# Editing a minibinder against FliS

The starting design is an 87-residue helical minibinder that lays its first helix against the flagellar protein FliS from Tissierella. All structures and binding changes here come from a computational model, and none has been measured.

Target sequence: MECITLEKKVMSTNDWGLIALLHEGLMERFEESLQAIEEKNNDKLSILINNSRDILTELLVTFREKDELSTNLRSLYLYTNKLITEAQIKKDPTFFRKAIDVINPIYIGFKGLELKEEPNIVSGLTYGKGNLEEHNIKSGKIFQG

Starting binder: NRGRAGLAILRLIVFIFLGDEEEIREQLEEIREALEEEGLDLEDVLEELEYIRDIIKENFSDETFEKFDKVFEEFAEELEEEIEEEQ

This is the structural model for those sequences.
């Protein structure tokens, strides 16, 4: 079985696939955090949790609109943030397993959407919610795109 | 709807979180090239990139920002030198 690099995945997918990659990366960090707890490596755990929170923040921004899907996703990302905080405080790896259980179905959903779209076609996942003008604007391209 | 620059910015975000310095730099180059294709001169490209840097700084941990900024500072310095040479 050939291992596909992150670069190949990023360059060969669409907006849905890029969002799915963030969820995959998040779950990988949850697994590493679980192992860090078992190894009693608190420095490594802290780094992984900070990285995970940054990814969750990006997802919260990505789904900032008021529609039902975005509102439900934000609730799940906020709950995930709570789970990883409890895991760190209690040094209890089962909270990371719960966090993975929350994120994995979301990941599968976005993988399904990826398959419905052509690779590298810009659909404006964060953009198409009405906030983004045509590109070549100076301010807020990240938020819009 | 999302143009070449917008796609490169989204890829940049993914590489900041999940990738390495080389991948981050490659997307900064792609963003530059995309913006130049849209007609921006290098001063406008640098201004847009600095705006993206500010957004990253405001929204992410110091650790994530420093990973990005290490690459960005070198990239921006090179652009500044190119701008001066074109004077």
């Amino acid at each position: 079985m050939e291992c596909i690099t992150l670069e190949k995945k990023v360059m060969s997918t669409n907006d849905w696939g890029l969002i799915a990659l963030l969820h995959e990366g998040l779950m990988e960090r949850f697994e590493e955090s679980l192992q860090a707890i078992e190894e009693k490596n608190n420095d490594k755990l802290s780094i992984l949790i900070n990285n995970s929170r940054d990814i969750l923040t990006e997802l919260l921004v990505t789904f900032r609109e008021k529609d039902e899907l975005s509102t439900n996703l934000r609730s799940l990302y906020l709950y995930t943030n709570k789970l990883i905080t409890e895991a760190q405080i209690k040094k209890d790896p089962t909270f990371f397993r719960k966090a993975i259980d929350v994120i994995n179905p979301i990941y599968i959903g976005f993988k399904g959407l990826e398959l419905k779209e052509e690779p590298n076609i810009v659909s404006g996942l964060t953009y198409g919610k009405g906030n983004l003008e045509e590109h070549n604007i100076k301010s807020g391209k990240i938020f819009q795109g | 709807n999302r143009g070449r620059a917008g796609l490169a910015i989204l890829r940049l975000i993914v590489f900041i979180f999940l990738g390495d310095e080389e991948e981050i730099r490659e997307q900064l180059e792609e963003i530059r090239e995309a913006l130049e294709e849209e007609g921006l001169d290098l001063e406008d490209v640098l201004e847009e990139l600095e705006y993206i840097r500010d957004i990253i700084k405001e929204n992410f941990s110091d650790e994530t920002f420093e990973k990005f900024d290490k690459v960005f500072e070198e990239f921006a310095e090179e652009l500044e030198e190119e701008i001066e040479e074109e004077q």

The binder's L10, V14, F15 and L18 cover a largely hydrophobic patch that includes the target's L6, V10, L18 and L22. Next to them, binder F17 rests against target D54, I55 and E58. Polar contacts surround this patch: binder R2 forms a salt bridge with target D15, binder R11 hydrogen-bonds to the backbone of target M11, and binder S61 and T64 hydrogen-bond to target D54.

Every edit is to the binder. Each design is built on the best one so far, the baseline, and compared with it.

## R4Q, E30V and E37Q

With R4Q, E30V and E37Q in place, the binder is predicted to bind worse, and the model can no longer place it with confidence. The edits remove charges from helices 1 and 2, but none of these positions had a steady hold on FliS, so the contacts don't explain the loss.

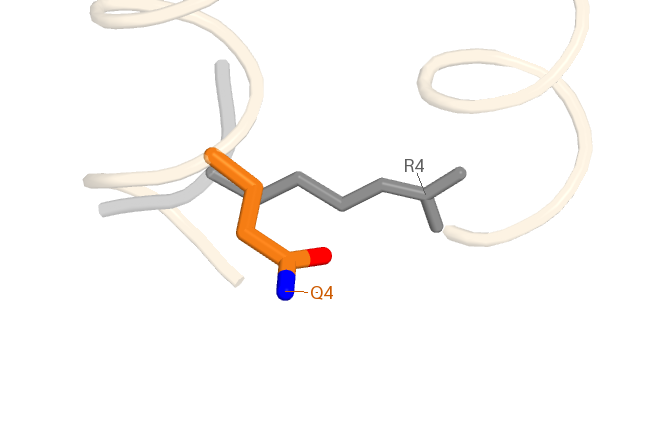
R4Q, with no target residue near enough to draw; in the close-ups, old side chains are gray, new ones orange and target residues blue. Throughout, dashed lines are the polar contacts of just the one model drawn; the discussion ignores those that don't recur across predictions.

## V14I

The V14I variant has impaired predicted binding. Binder V14 nestles among target V10, L18 and L22, whereas the isoleucine version finds no reliable pose. Isoleucine is only one carbon larger and also hydrophobic, which suggests that this spot has little room to spare.

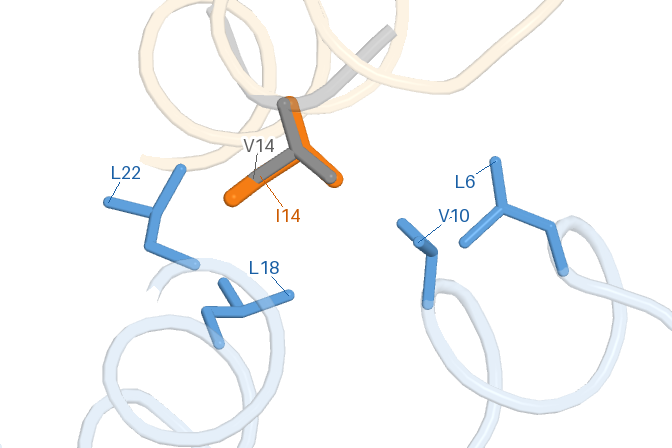
V14I among target L6, V10, L18 and L22.

## F15L

F15L undermines the modelled interaction. The binder's phenylalanine lies across target L6, E7 and V10, and with leucine there the binding mode becomes uncertain. Leucine keeps the greasy character but gives up the broad, flat ring, which probably covers this stretch of target helix better.

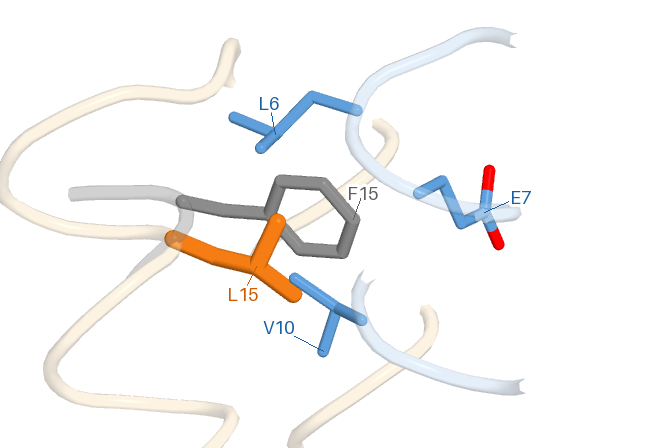
F15L beside target L6, E7 and V10.

## L10A, I13V and E47K

With L10A, I13V and E47K, predicted binding drops sharply and no dependable pose remains. Binder L10 touched target D15 and L18, and binder I13 touched target E58, while E47 in helix 3 had no lasting contact. Trimming two interface side chains plausibly leaves gaps, though the charge reversal could contribute too.

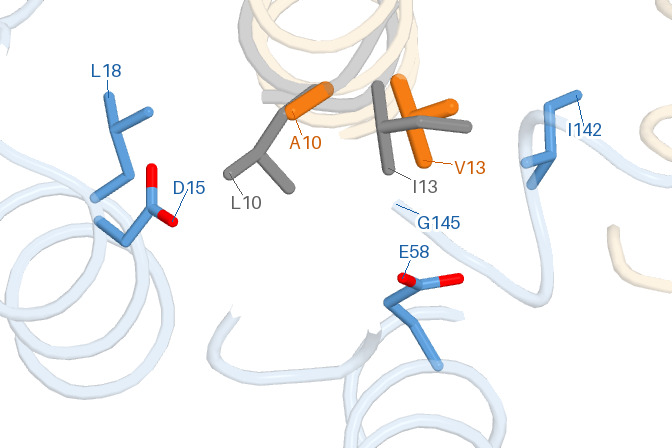
L10A and I13V laid onto the earlier pose, near target D15, L18, E58, I142 and G145.

## R2E

For R2E, the computed change in binding is a decrease. The arginine, near the start of helix 1, paired with target D15. Glutamate cannot make that salt bridge and would offer an acid to another acid, which may be why the model loses its grip on the pose.

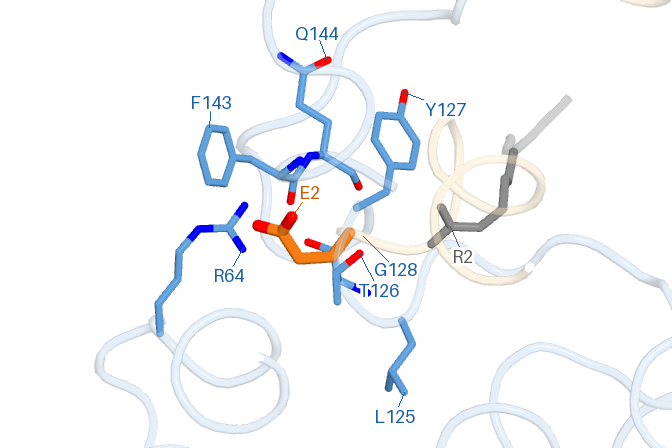
R2E laid onto the earlier pose, with target residues including R64, Y127 and F143.

## G3A, D44E and E48Q

Carrying G3A, D44E and E48Q, the binder is expected to bind less well. These are mild substitutions, one in helix 1 and two in helix 3, at positions without a consistent target partner. The placement still becomes unreliable, for no reason visible in the contacts.

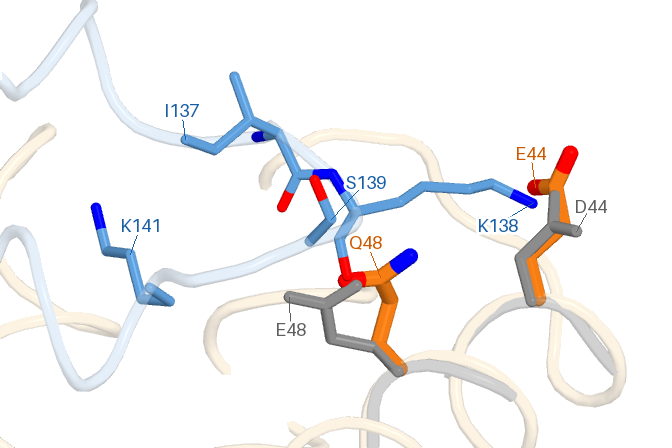
E48Q and D44E laid onto the earlier pose, near target I137, K138, S139 and K141.

## F17R

The F17R variant is badly impaired in the prediction, with no convincing pose. Binder F17 leaned on target D54, I55 and E58, and its backbone hydrogen-bonded to target R29. Two nearby acids might seem to invite an arginine. The outcome suggests that the site instead prefers a nonpolar group against target I55 and the carbon portions of those acids.

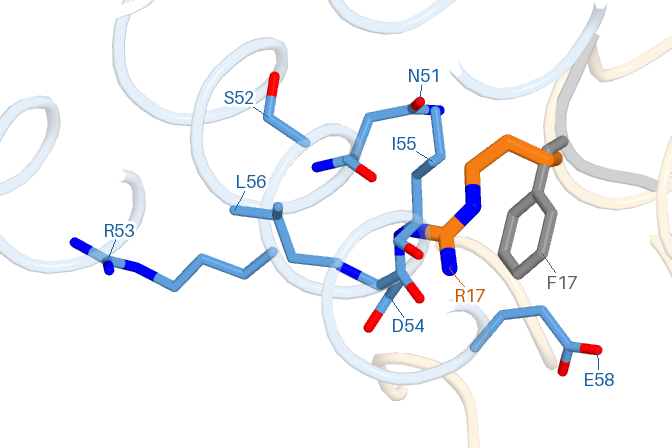
F17R laid onto the earlier pose, with target residues including D54, I55 and E58.

## F17L, E23D and E30V

Together, F17L, E23D and E30V reinforce the predicted interaction, and this design becomes the baseline. Binder L17 keeps the ring's contacts with target D54, I55 and E58, while its backbone hydrogen bond moves from target R29 to N51. The pose shifts, and the binder's L18 gains contacts with target L21, L22 and I55.

A smaller hydrophobe at position 17 may let the helix settle more snugly, though F17L is not tested alone. In helix 2, binder D23 still sits near the like-charged target E7, and V30 stays clear of the interface.

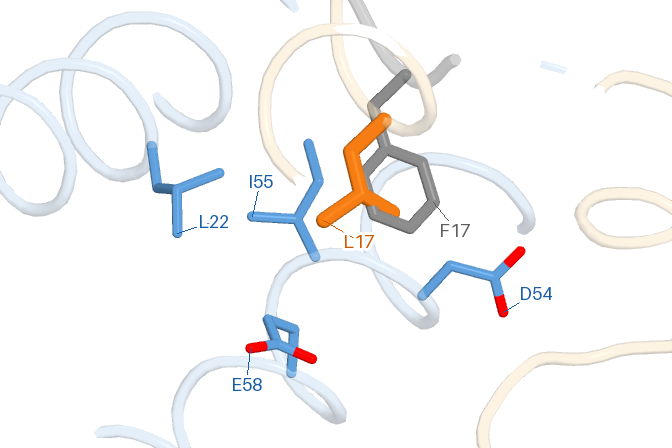
F17L among target L22, D54, I55 and E58.

## R2Y, R11V and E48I

With R2Y, R11V and E48I, expected binding falls steeply and the pose is left unresolved. In the baseline, binder R2 pairs with target D15, binder R11 hydrogen-bonds to the backbone of target V10 and M11, and binder E48 to the backbone of target K138. The replacements cannot form that salt bridge, and valine and isoleucine have no side-chain groups for hydrogen bonding. Any of these losses could matter.

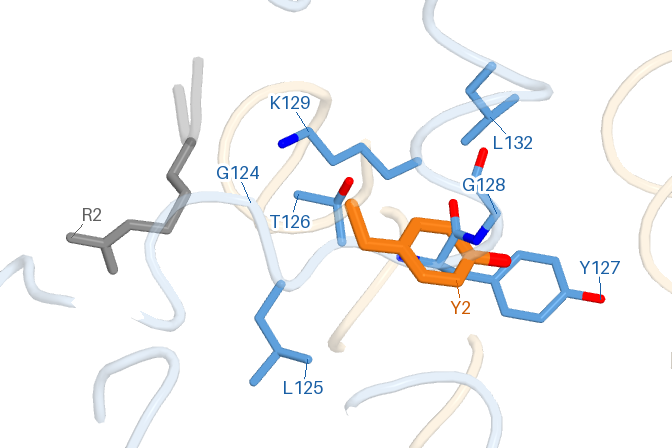
R2Y laid onto the earlier pose, with target residues including L125, Y127 and K129.

## E38S

E38S registers as a decrease in modelled binding. The glutamate in helix 2 had no regular partner, while the serine touches target I142 in a shifted pose. An added contact is therefore no guarantee of a better interface, and the contacts leave the decline unexplained.

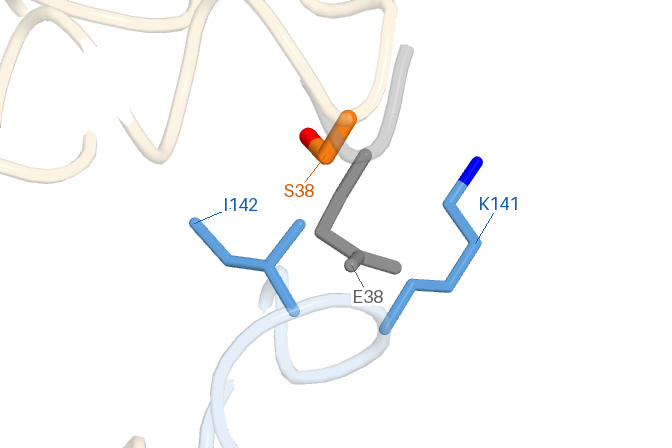
E38S beside target K141 and I142.

## R2V

With R2V in place, the binder is predicted to bind far worse, and its position on FliS is no longer clear. Valine is short and uncharged, so it cannot replace the salt bridge to target D15. Since both valine and glutamate fare poorly as single edits, the likely problem is losing what arginine offers, beyond any repulsion between acids.

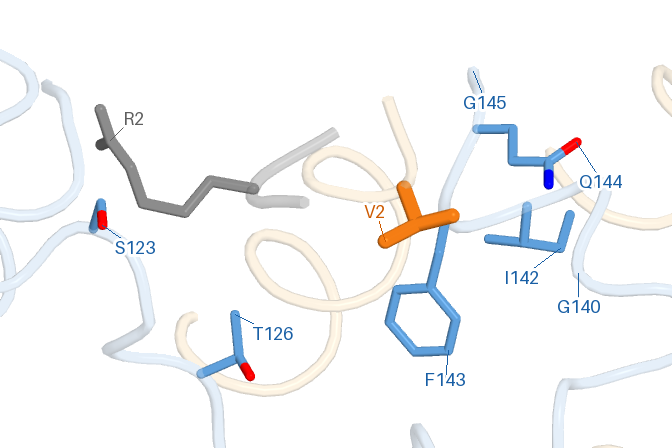
R2V laid onto the earlier pose, with target residues including I142, F143 and G145.

## R2W, I13M and G19W

The variant with R2W, I13M and G19W is severely impaired by the model's estimate and has no trustworthy pose. It gives up the salt bridge to target D15, alters the side chain facing target E58, and puts a large ring on a loop glycine that only grazed target L6. Crowding or loop strain may add to the cost of losing the arginine.

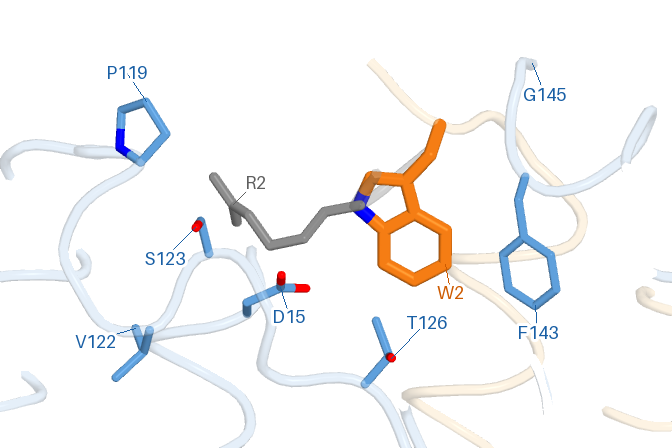
R2W laid onto the earlier pose, with target residues including D15, V122 and F143.

## R11Y

Because of R11Y, the predicted interaction weakens. Tyrosine keeps the arginine's contacts with target V10, M11 and L18 and adds target I121, but the hydrogen bonds to the backbone of V10 and M11 disappear. As the pose shifts, binder A34 meets target Y127 and binder V14 loses target L22.

Arginine's tip can donate hydrogen bonds to several backbone carbonyls at once. Extra surface contact apparently does not make up for that.

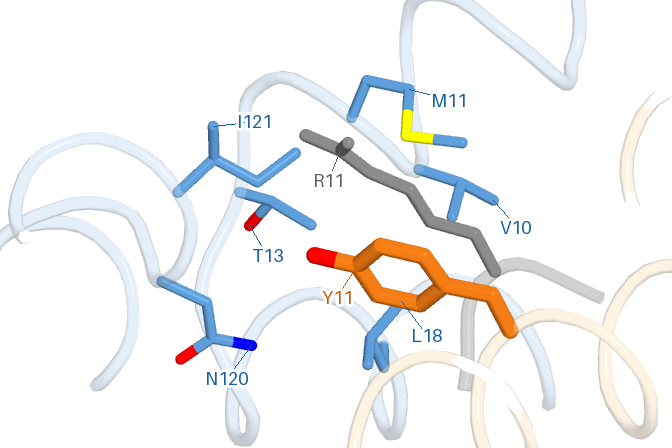
R11Y with target residues including V10, M11, L18 and I121.

## R2K, E48W and S61R

With R2K, E48W and S61R, computed binding goes down a long way, and no pose stands out. The old binder residues all made polar contacts: R2 with target D15, E48 with the backbone of target K138, and S61, in a loop, with target D54. Lysine keeps the positive charge at position 2, but the other two edits add considerable bulk. This design therefore cannot tell us whether lysine alone could stand in for arginine.

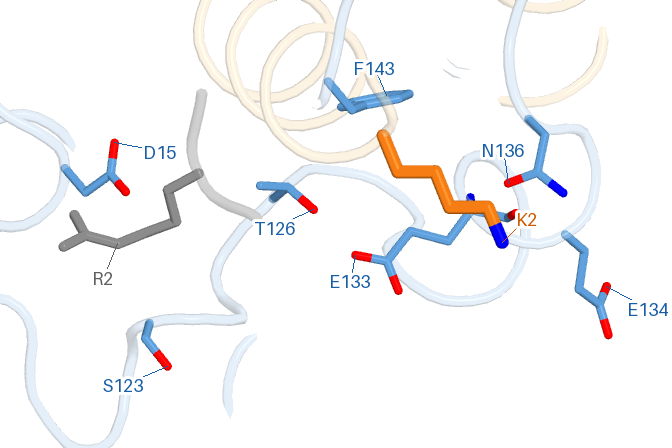
R2K laid onto the earlier pose, with target residues including D15, E133 and E134.

## R4Q, E33N and A34M

For R4Q, E33N and A34M, the predicted change in binding is an increase, and all three edits join the baseline. The pose shifts, but none of these positions in helices 1 and 2 holds a steady target contact before or after, so the gain has no direct explanation. R4Q also appeared in a design that ranked lower, a reminder that a group's outcome says little about each member.

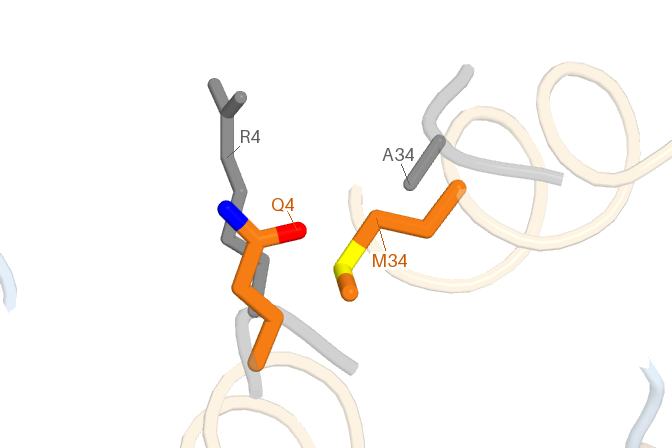
R4Q and A34M, with no target residue near enough to draw.

## L10Q, L18E and L40F

Given L10Q, L18E and L40F, the binder is expected to bind much worse, and the model cannot settle on a placement. Binder L10 lay against target D15 and L18, and binder L18 against target L6, L22, G25 and I55. Loop residue L40 had no persistent contact. Burying an amide and an acid on a mostly nonpolar surface would strip them of water with little in return, a likely source of the loss.

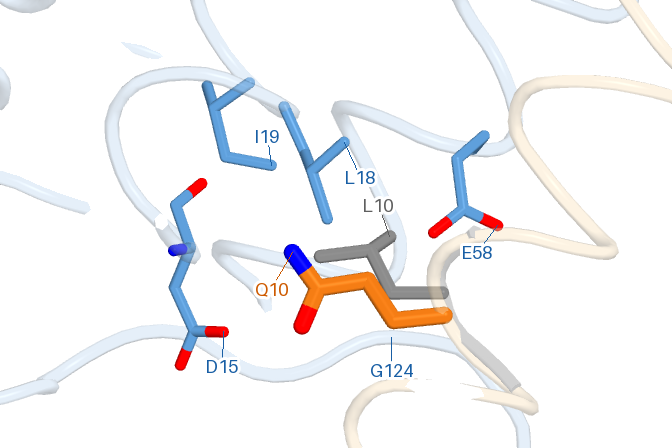
L10Q laid onto the earlier pose, with target residues including D15, L18 and I19.

## L7V, R11K and L18A

Predicted binding is impaired in the L7V, R11K and L18A variant, which adopts a different pose. Binder L7 sat against target D15 and L18, whereas V7 just brushes target L69 and L113. Binder K11 rests on target L69, without the arginine's hydrogen bonds to V10 and M11. Binder A18 leaves the hydrophobic patch and only skims target N72. Shrinking two leucines while replacing the arginine seems to leave too little to hold helix 1 at its original site.

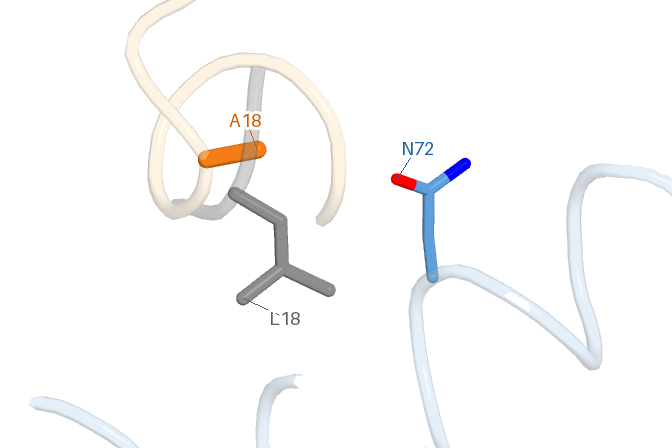
L18A near target N72, with the old binder laid onto the new pose.

## I55E

I55E strengthens the modelled interaction and is carried into the baseline. This is the binder's I55, in helix 3, and neither it nor the new glutamate keeps up a contact with FliS. As the only edit it earns the credit, but the contacts offer no reason for the gain.

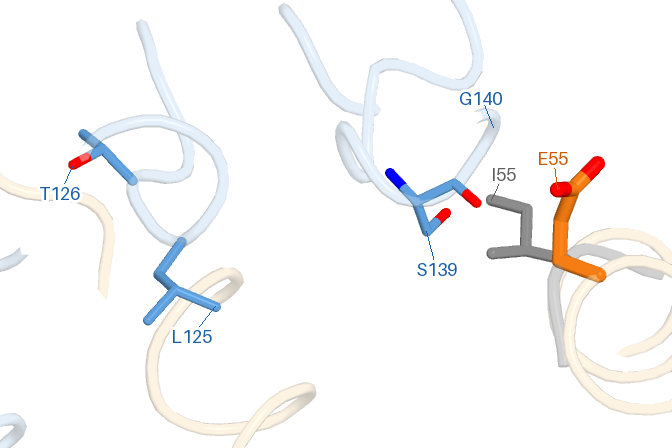
I55E near target L125, T126, S139 and G140.

## N1S, E26R and E84K

With N1S, E26R and E84K, predicted binding goes up, and the baseline takes on all three. Binder E26, in helix 2, sat close to target E7, one negative charge beside another. R26 lies against that glutamate and forms a salt bridge with it. Turning repulsion into attraction is the likeliest explanation, since positions 1 and 84 make no steady contact before or after, but no design isolates E26R.

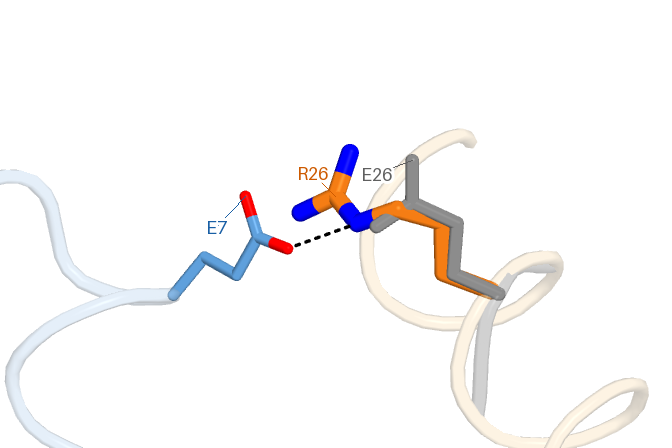
E26R beside target E7.

## The best design

This last baseline is the best overall, with a confidently modelled interface and far better predicted binding than the start. It carries N1S, R4Q, F17L, E23D, E26R, E30V, E33N, A34M, I55E and E84K.

Final binder: SRGQAGLAILRLIVFILLGDEEDIRRQLEVIRNMLEEEGLDLEDVLEELEYIRDEIKENFSDETFEKFDKVFEEFAEELEEEIKEEQ

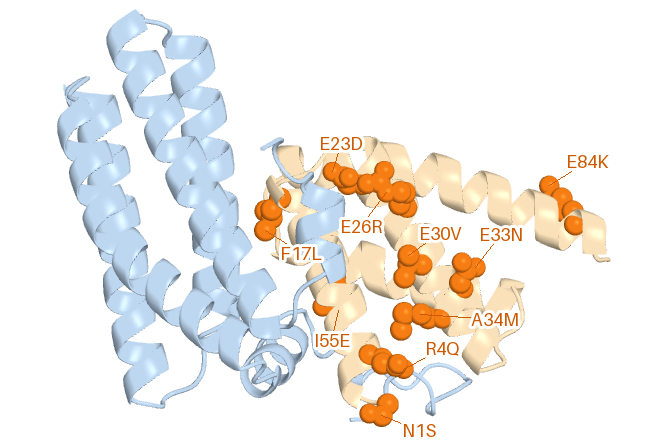
The final complex, with FliS in pale blue, the binder in pale orange and the side chains that differ from the start as orange spheres.

## What FliS wants from a binder

The predictions favor a hydrophobic face on helix 1, with binder L10, V14, F15 and L18 covering target L6, V10, L18 and L22. Shape appears to matter, as valine beats isoleucine at 14 and phenylalanine beats leucine at 15. Position 17 suits a nonpolar side chain against target D54, I55 and E58, with leucine in the best design and I13 alongside.

Around that core, the model favors arginine at 11 for hydrogen bonds to the target backbone at V10, M11 and T13, and probably a positive charge at 26 opposite target E7. Every design that replaces binder R2 ranks lower, although in the final pose it touches target G145 and no longer pairs with D15. The best design also keeps small hydroxyl side chains at 61 and 64 for target D54, and E48 and Y51 against target H135 and I137.

The predictions argue against putting charges on the hydrophobic face, trimming its side chains indiscriminately, or trading the arginines at 2 and 11 for nonpolar or aromatic groups.